Client: Which surface of the target, an Xcc1710-like domain-containing protein from a Chromatiales bacterium, does my nanobody cover?
Target: MQFNREQSGGNIIRSFSAGELRINDAIFTNHVIVSTDTIIENWSPEKIMNLSIADFSEVLSATPEVIVFGTGITQTFPPGALMTDILRQGVGFEVMDTGAACRTFNILAAEQRNVIAALLVR
Starting nanobody: EVQLVESGGGLVQPGGSLRLSCAASGVTGSALAMGWFRQAPGKGREFVATHVTLDGSERTNYADSVKGRFTISRDNAGNSVYLQMNSLRAEDTAVYYCLFLILADDPGGDIGLYWGQGTQVTVSS

The two are predicted to dock like this:
């Protein structure tokens, strides 16, 4: 019996440190997008100050209730235009450091919310 | 090893009340979230309520079907979570499970999700 696994078989983010993210039994060193049932490993966003809606197009196509954006070890604010563009689509957008994003994702996913985490692993 | 034990279930008439308790033992970290879920026969596990403590803030959340009737609370130590269920209805009949999301104290410690074994609530006239 695994006490650390949600019974639905969904993704749980186990730990994060600089350059390393553990989801269930797998380790990732690249930037990732995580939902309750999928992980997208080939996410290559622009630098934070140059982020645009295009960097989130795949995430937005999944129509989440909220995107939790983890910006790395420390919180860094993306351009205000990005937040406005995402919010206009009726999608929540929460920006925080990646450690906080992992914890927030785990909680919202456990509450069966339609959440996607976009995580910079650095 | 973290273990969760639910109690307080039983048979009650419609309009009645029950109070569920869940005691956690073996916790060596911080509970980021505590909650209640339920599963009726032939259905999937359904969210009922959570109490979240994250980054210095606290919040509760409830499924729409129980808002105004159910109240989640916890003890000060964070090792027990409760569900006060008022104005019970037949559709509240289910096995109720508690859930803890725990951040381990160890350096590099993992976040773990733990479930109890459940307590039966039956609402019947």
């Amino acid at each position: 019996m695994q006490f650390n696994r949600e019974q639905s078989g969904g993704n749980i983010i186990r730990s994060f440190s600089a350059g390393e993210l553990r989801i269930n039994d797998a380790i990732f060193t690249n930037h990732v997008i995580v939902s309750t049932d999928t992980i997208i490993e080939n996410w290559s966003p622009e630098k934070i100050m140059n982020l645009s809606i295009a960097d989130f197009s795949e995430v937005l196509s999944a129509t989440p209730e909220v995107i939790v954006f983890g910006t790395g070890i420390t919180q860094t604010f993306p351009p205000g235009a990005l937040m406005t563009d995402i919010l206009r689509q009726g999608v929540g957008f929460e920006v925080m450091d990646t450690g906080a994003a992992c914890r927030t994702f785990n909680i919202l996913a456990a509450e069966q919310r339609n959440v996607i985490a976009a995580l910079l692993v650095r | 090893e973290v273990q969760l034990v639910e109690s307080g279930g039983g048979l009650v008439q419609p309009g009645g009340s029950l109070r569920l308790s869940c005691a956690a033992s073996g916790v060596t970290g911080s509970a980021l979230a505590m909650g209640w879920f339920r599963q009726a026969p032939g259905k999937g596990r359904e969210f009922v309520a959570t109490h979240v403590t994250l980054d210095g803030s606290e919040r509760t959340n409830y499924a729409d079907s129980v808002k105004g009737r159910f109240t989640i609370s916890r003890d000060n130590a964070g090792n027990s979570v409760y569900l006060q269920m008022n104005s019970l209805r037949a559709e509240d009949t289910a096995v109720y499970y508690c859930l803890f999301l725990i951040l381990a104290d160890d350096p590099g410690g993992d976040i773990g999700l733990y479930w109890g074994q459940g307590t039966q609530v039956t609402v019947s006239s």

Consultant: It covers a helical face from Arg103 to Glu111, the adjoining Gln112, loop residue Ile12, and strand residues Arg14 and Arg22. Numbering is sequential along each chain, with no antibody scheme. Every structure here is computed, and every verdict on binding is a prediction rather than a measurement.

Client: The first trial changes the binder's aspartate 110 to glutamate, in CDR3. What happens?

Consultant: Predicted affinity is higher, making this the incumbent, the best design so far. Glu110 keeps aspartate's salt bridge with the target's Arg22 and also packs against Arg14. The extra methylene probably lets it serve both arginines.

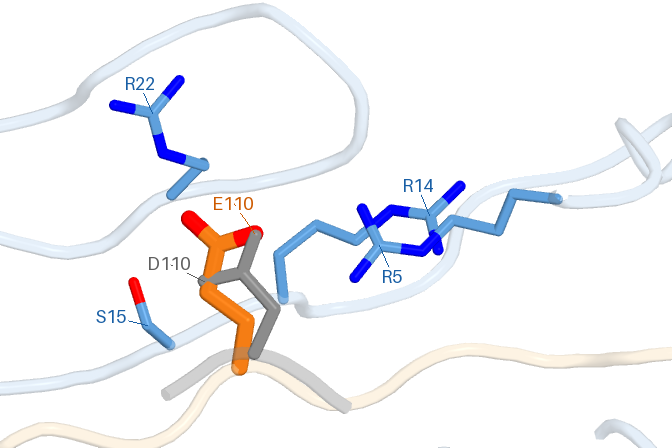
Aspartate 110 to glutamate near the target's Arg14 and Arg22, with the old side chain gray, the new one orange and target residues blue. The close-ups each come from a single predicted structure, whose polar contacts are dashed; a bond that most other predictions lack is treated as absent in the text.

Client: And leucine 103 to glutamate, also in CDR3?

Consultant: That is predicted to be advantageous and carries forward. Leucine has no steady partner, whereas glutamate packs against the target's Arg103 and forms a salt bridge, the likely source of the gain. The binder's Leu32 also picks up the target's Ile107.

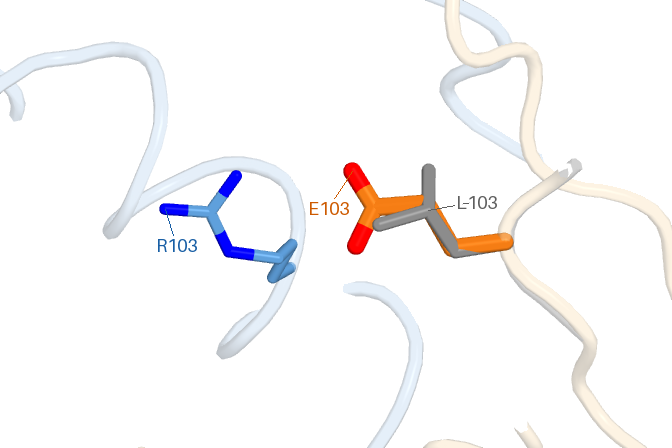
Leucine 103 to glutamate beside the target's Arg103.

Client: What about leucine 32 to valine in CDR1, with glycine 112 to serine in CDR3?

Consultant: The pair is predicted to be severely damaging. Leu32 lies against the target's Arg103 and Ile107, but the shorter valine reaches only Arg103. Binder position 112 merely grazes Arg14 either way, while framework residues Phe37 and Phe47 lose the target's Gln112. Shortening Leu32 may unsettle the fit, though neither mutation is isolated.

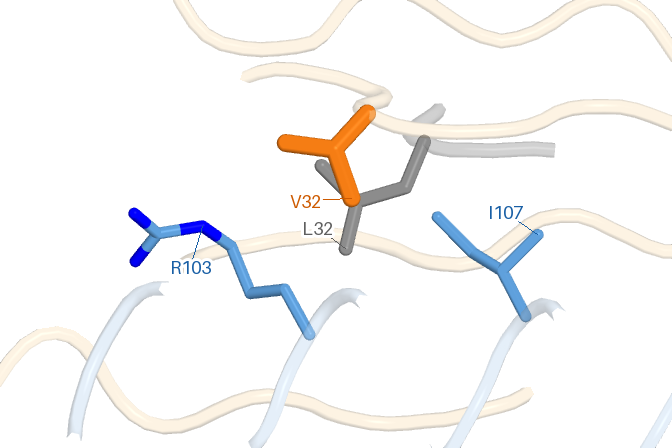
Leucine 32 to valine near the target's Arg103 and Ile107.

Client: Glutamate 110 to tyrosine with isoleucine 111 to serine, both in CDR3?

Consultant: This is a poorer predicted binder. Tyrosine packs on the target's Arg14 and Arg22, but replaces the Arg22 salt bridge with a hydrogen bond. Serine keeps isoleucine's backbone hydrogen bonds to Arg14, while the binder's Phe47 loses Gln112. This trial alone cannot apportion the loss.

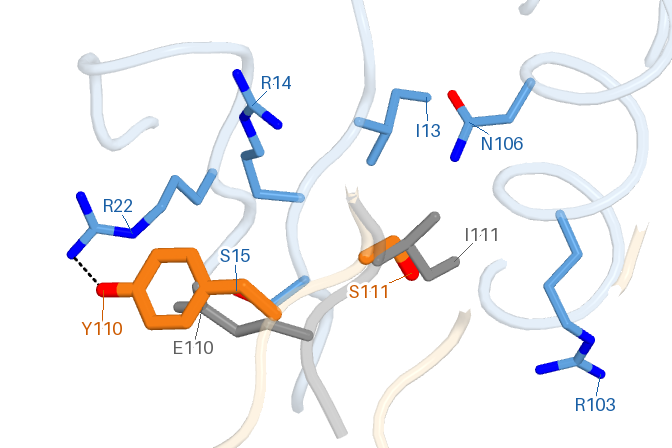
Glutamate 110 to tyrosine and isoleucine 111 to serine near the target's Arg14 and Arg22.

Client: Suppose isoleucine 111 goes to tryptophan?

Consultant: It is predicted to be tolerated, and the incumbent stays. The large ring packs against the target's Ile13, Ser15, Cys102 and Arg103, and the backbone pairing with Arg14 survives. However, the binder's Glu110 loses its Arg22 salt bridge, so gains and losses may cancel.

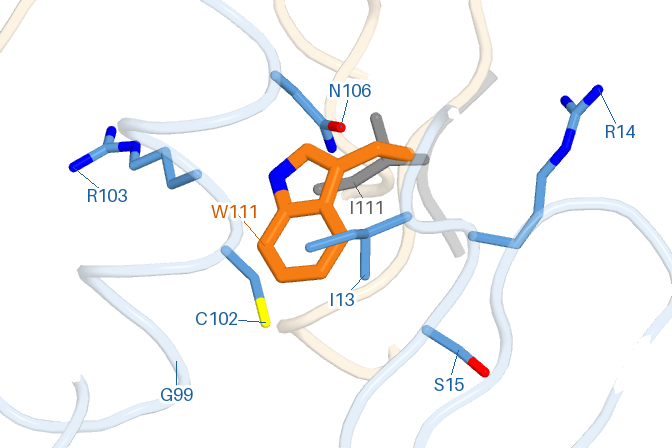
Isoleucine 111 to tryptophan among the target's Ile13, Ser15, Cys102 and Arg103.

Client: Glycine 108 to threonine, in CDR3?

Consultant: Predicted affinity is about the same. Both residues only brush the target's Ser15, so the added side chain apparently has little to engage.

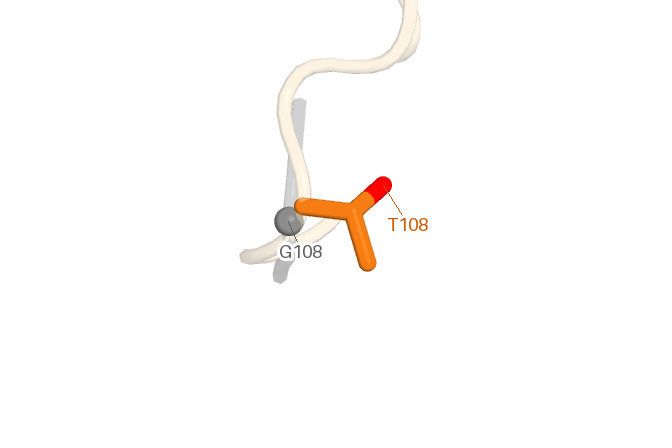
Glycine 108 to threonine, with no target residue near enough to draw.

Client: How about arginine 59 to lysine in CDR2, with glycine 109 to histidine in CDR3?

Consultant: Together they are predicted to be damaging. Arg59 forms a salt bridge with the target's Glu111, whereas lysine finds no steady contact, although the binder's Asn61 gains a hydrogen bond there. Histidine, like glycine, hardly meets Arg14. Arginine's longer reach and broad charged tip may matter, but histidine could share the blame.

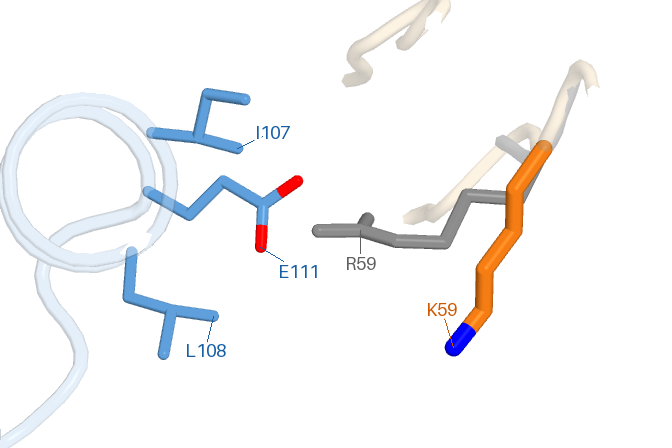
Arginine 59 to lysine near the target's Ile107 and Glu111.

Client: Isoleucine 111 to leucine?

Consultant: Predicted affinity is far lower. Leucine retains the backbone hydrogen bonds to the target's Arg14 and packs on Arg14 and Arg103. Elsewhere, the binder's Leu32 loses Ile107 and its Arg45 loses Gln7. These contacts do not explain so large a drop.

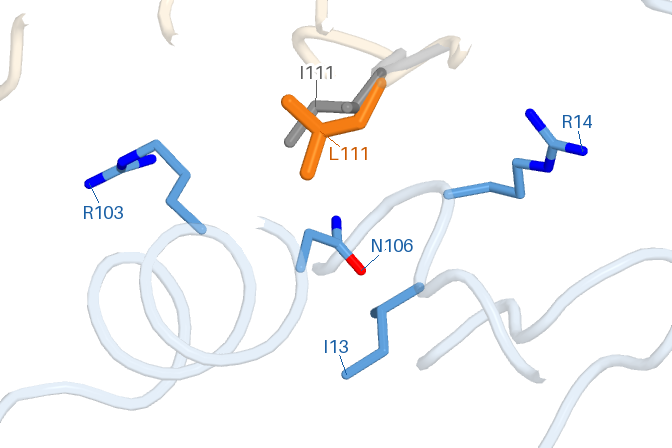
Isoleucine 111 to leucine near the target's Arg14 and Arg103.

Client: And isoleucine 111 to serine alone?

Consultant: It makes a poorer predicted binder. The backbone bonds to the target's Arg14 persist, but the binder's Phe47 again loses Gln112. Serine is thus enough for a predicted loss without the earlier tyrosine. Side-chain shape seems to matter here, though size alone cannot account for serine, leucine and tryptophan together.

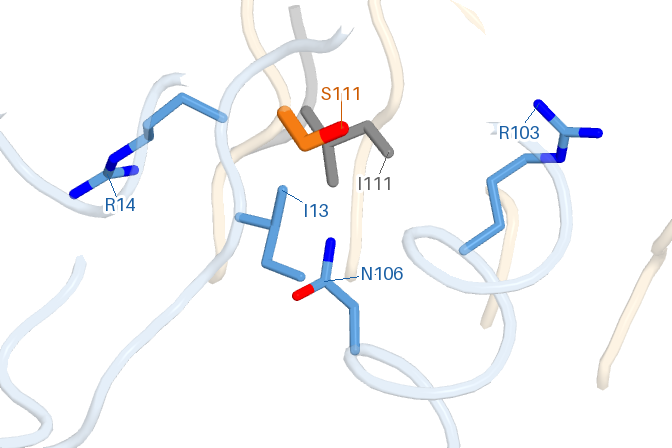
Isoleucine 111 to serine near the target's Ile13 and Arg14.

Client: Glycine 108 to serine?

Consultant: The mutation is predicted to be tolerated, without displacing the incumbent. Like glycine and threonine, serine only skims the target's Ser15, suggesting a peripheral position.

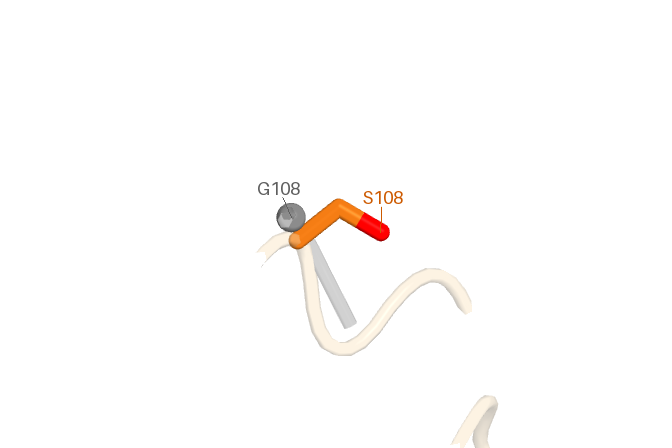
Glycine 108 to serine, with no target residue close enough to show.

Client: Leucine 54 to histidine in CDR2, with leucine 99 to isoleucine in CDR3?

Consultant: Predicted affinity is essentially unchanged, so neither is kept. Histidine preserves leucine's packing on the target's Ile107 and adds Arg103, so a ring appears to fit. Position 99 remains at the fringe of the target's Ala110.

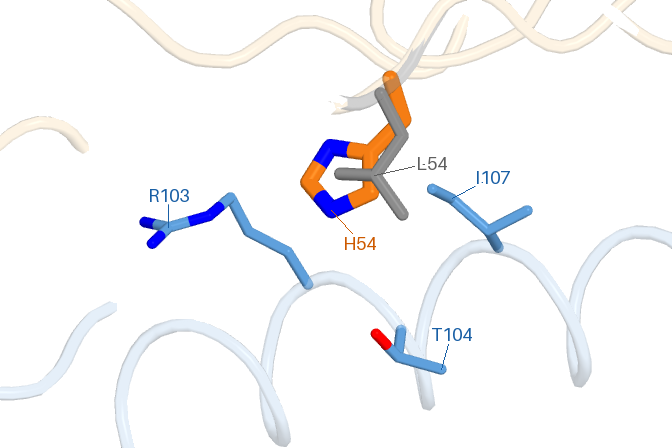
Leucine 54 to histidine near the target's Arg103 and Ile107.

Client: Leucine 32 to serine?

Consultant: This is a much poorer predicted binder. It cannot be placed reliably on the target, so its contacts are unknown. Leucine covers the target's Arg103 and Ile107, and this result, like the valine pair, suggests a need for a long hydrophobic side chain.

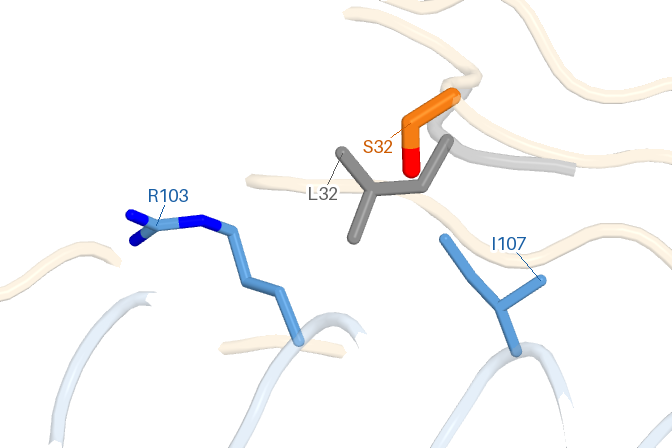
Leucine 32 to serine, laid onto the earlier design's pose near the target's Arg103 and Ile107.

Client: Leucine 99 to methionine?

Consultant: Predicted affinity rises, and this becomes the incumbent. Methionine makes as little contact with the target's Ala110 as leucine does, and the binder's Phe37 loses Gln112. The contacts leave the gain unexplained.

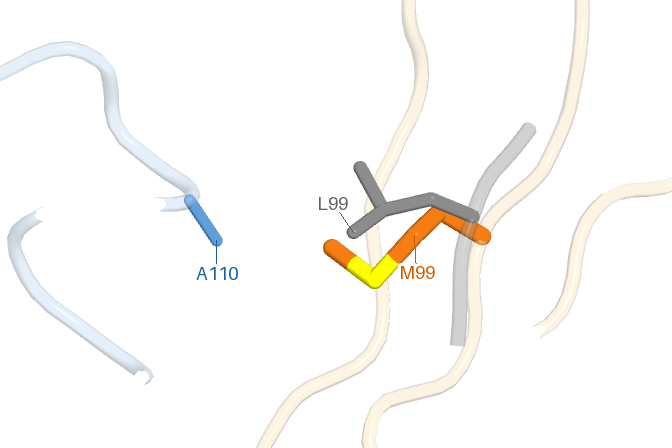
Leucine 99 to methionine near the target's Ala110.

Client: Leucine 113 to arginine, in CDR3?

Consultant: It is predicted to be tolerated, leaving the incumbent in place. Leucine packs on the target's Ile12. Arginine keeps that, adds Gly9, hydrogen-bonds to the backbone of Ser8 and Gly10, and pairs its own backbone with Glu6. The cost of stripping water from a charged group may offset these additions.

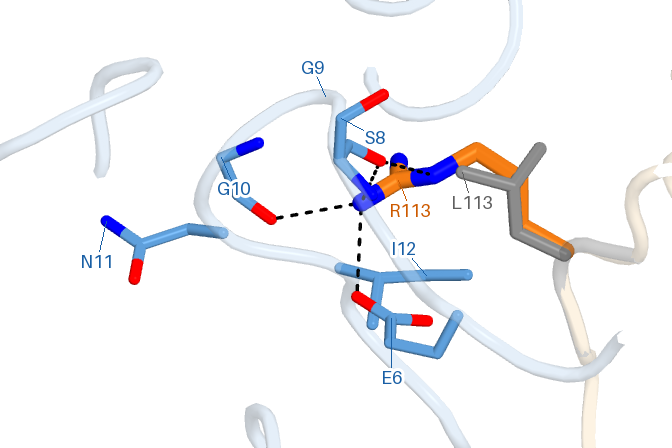
Leucine 113 to arginine beside the target's Ser8, Gly9, Gly10 and Ile12.

Client: Alanine 33 to leucine in CDR1, together with leucine 113 to arginine?

Consultant: The combination is predicted to be advantageous, and both are kept. Alanine scarcely reaches the target's Ile107, whereas leucine packs against it. Arg113 again engages Ser8, Gly9, Gly10 and Ile12. Since arginine alone is neutral, the added hydrophobic packing probably makes the difference, though Leu33 is untested without it.

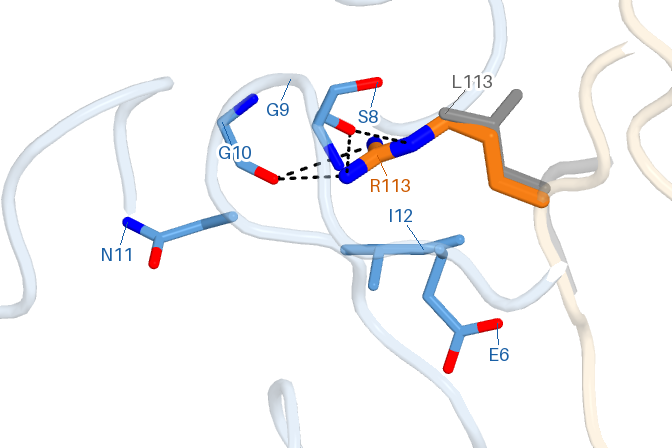
Leucine 113 to arginine against the target's loop from Ser8 to Ile12.

Client: Which design is best overall?

Consultant: That last one, a far better predicted binder than the start, with a confidently modeled interface. It carries Leu33, Met99, Glu103, Glu110 and Arg113.
Final nanobody: EVQLVESGGGLVQPGGSLRLSCAASGVTGSALLMGWFRQAPGKGREFVATHVTLDGSERTNYADSVKGRFTISRDNAGNSVYLQMNSLRAEDTAVYYCMFLIEADDPGGEIGRYWGQGTQVTVSS

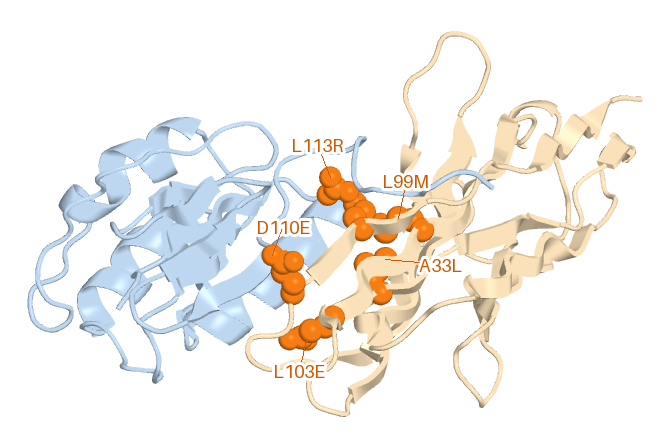
The final complex, with the target pale blue, the binder pale orange and side chains that differ from the start as orange spheres.

Client: What does this target want from a binder?

Consultant: The predictions favor hydrophobic cover over the target's Arg103 and Ile107, supplied by the binder's Leu32, Leu33, Val52, Leu54 and Leu101. Around it they favor complementary charges: binder Glu103 for target Arg103, binder Glu110 for target Arg22, and binder Arg59 for target Glu111. The binder's Arg45 and Phe47 hold the target's Gln112, and its Ile111 pairs backbones with Arg14.

Methionine is favored at binder position 99 for unclear reasons, while 108 accepts small polar residues and 113 takes leucine or arginine. The predictions argue against shrinking Leu32, against leucine or serine at binder position 111 and, less certainly, against replacing Arg59. Extra contacts alone do not ensure higher predicted affinity.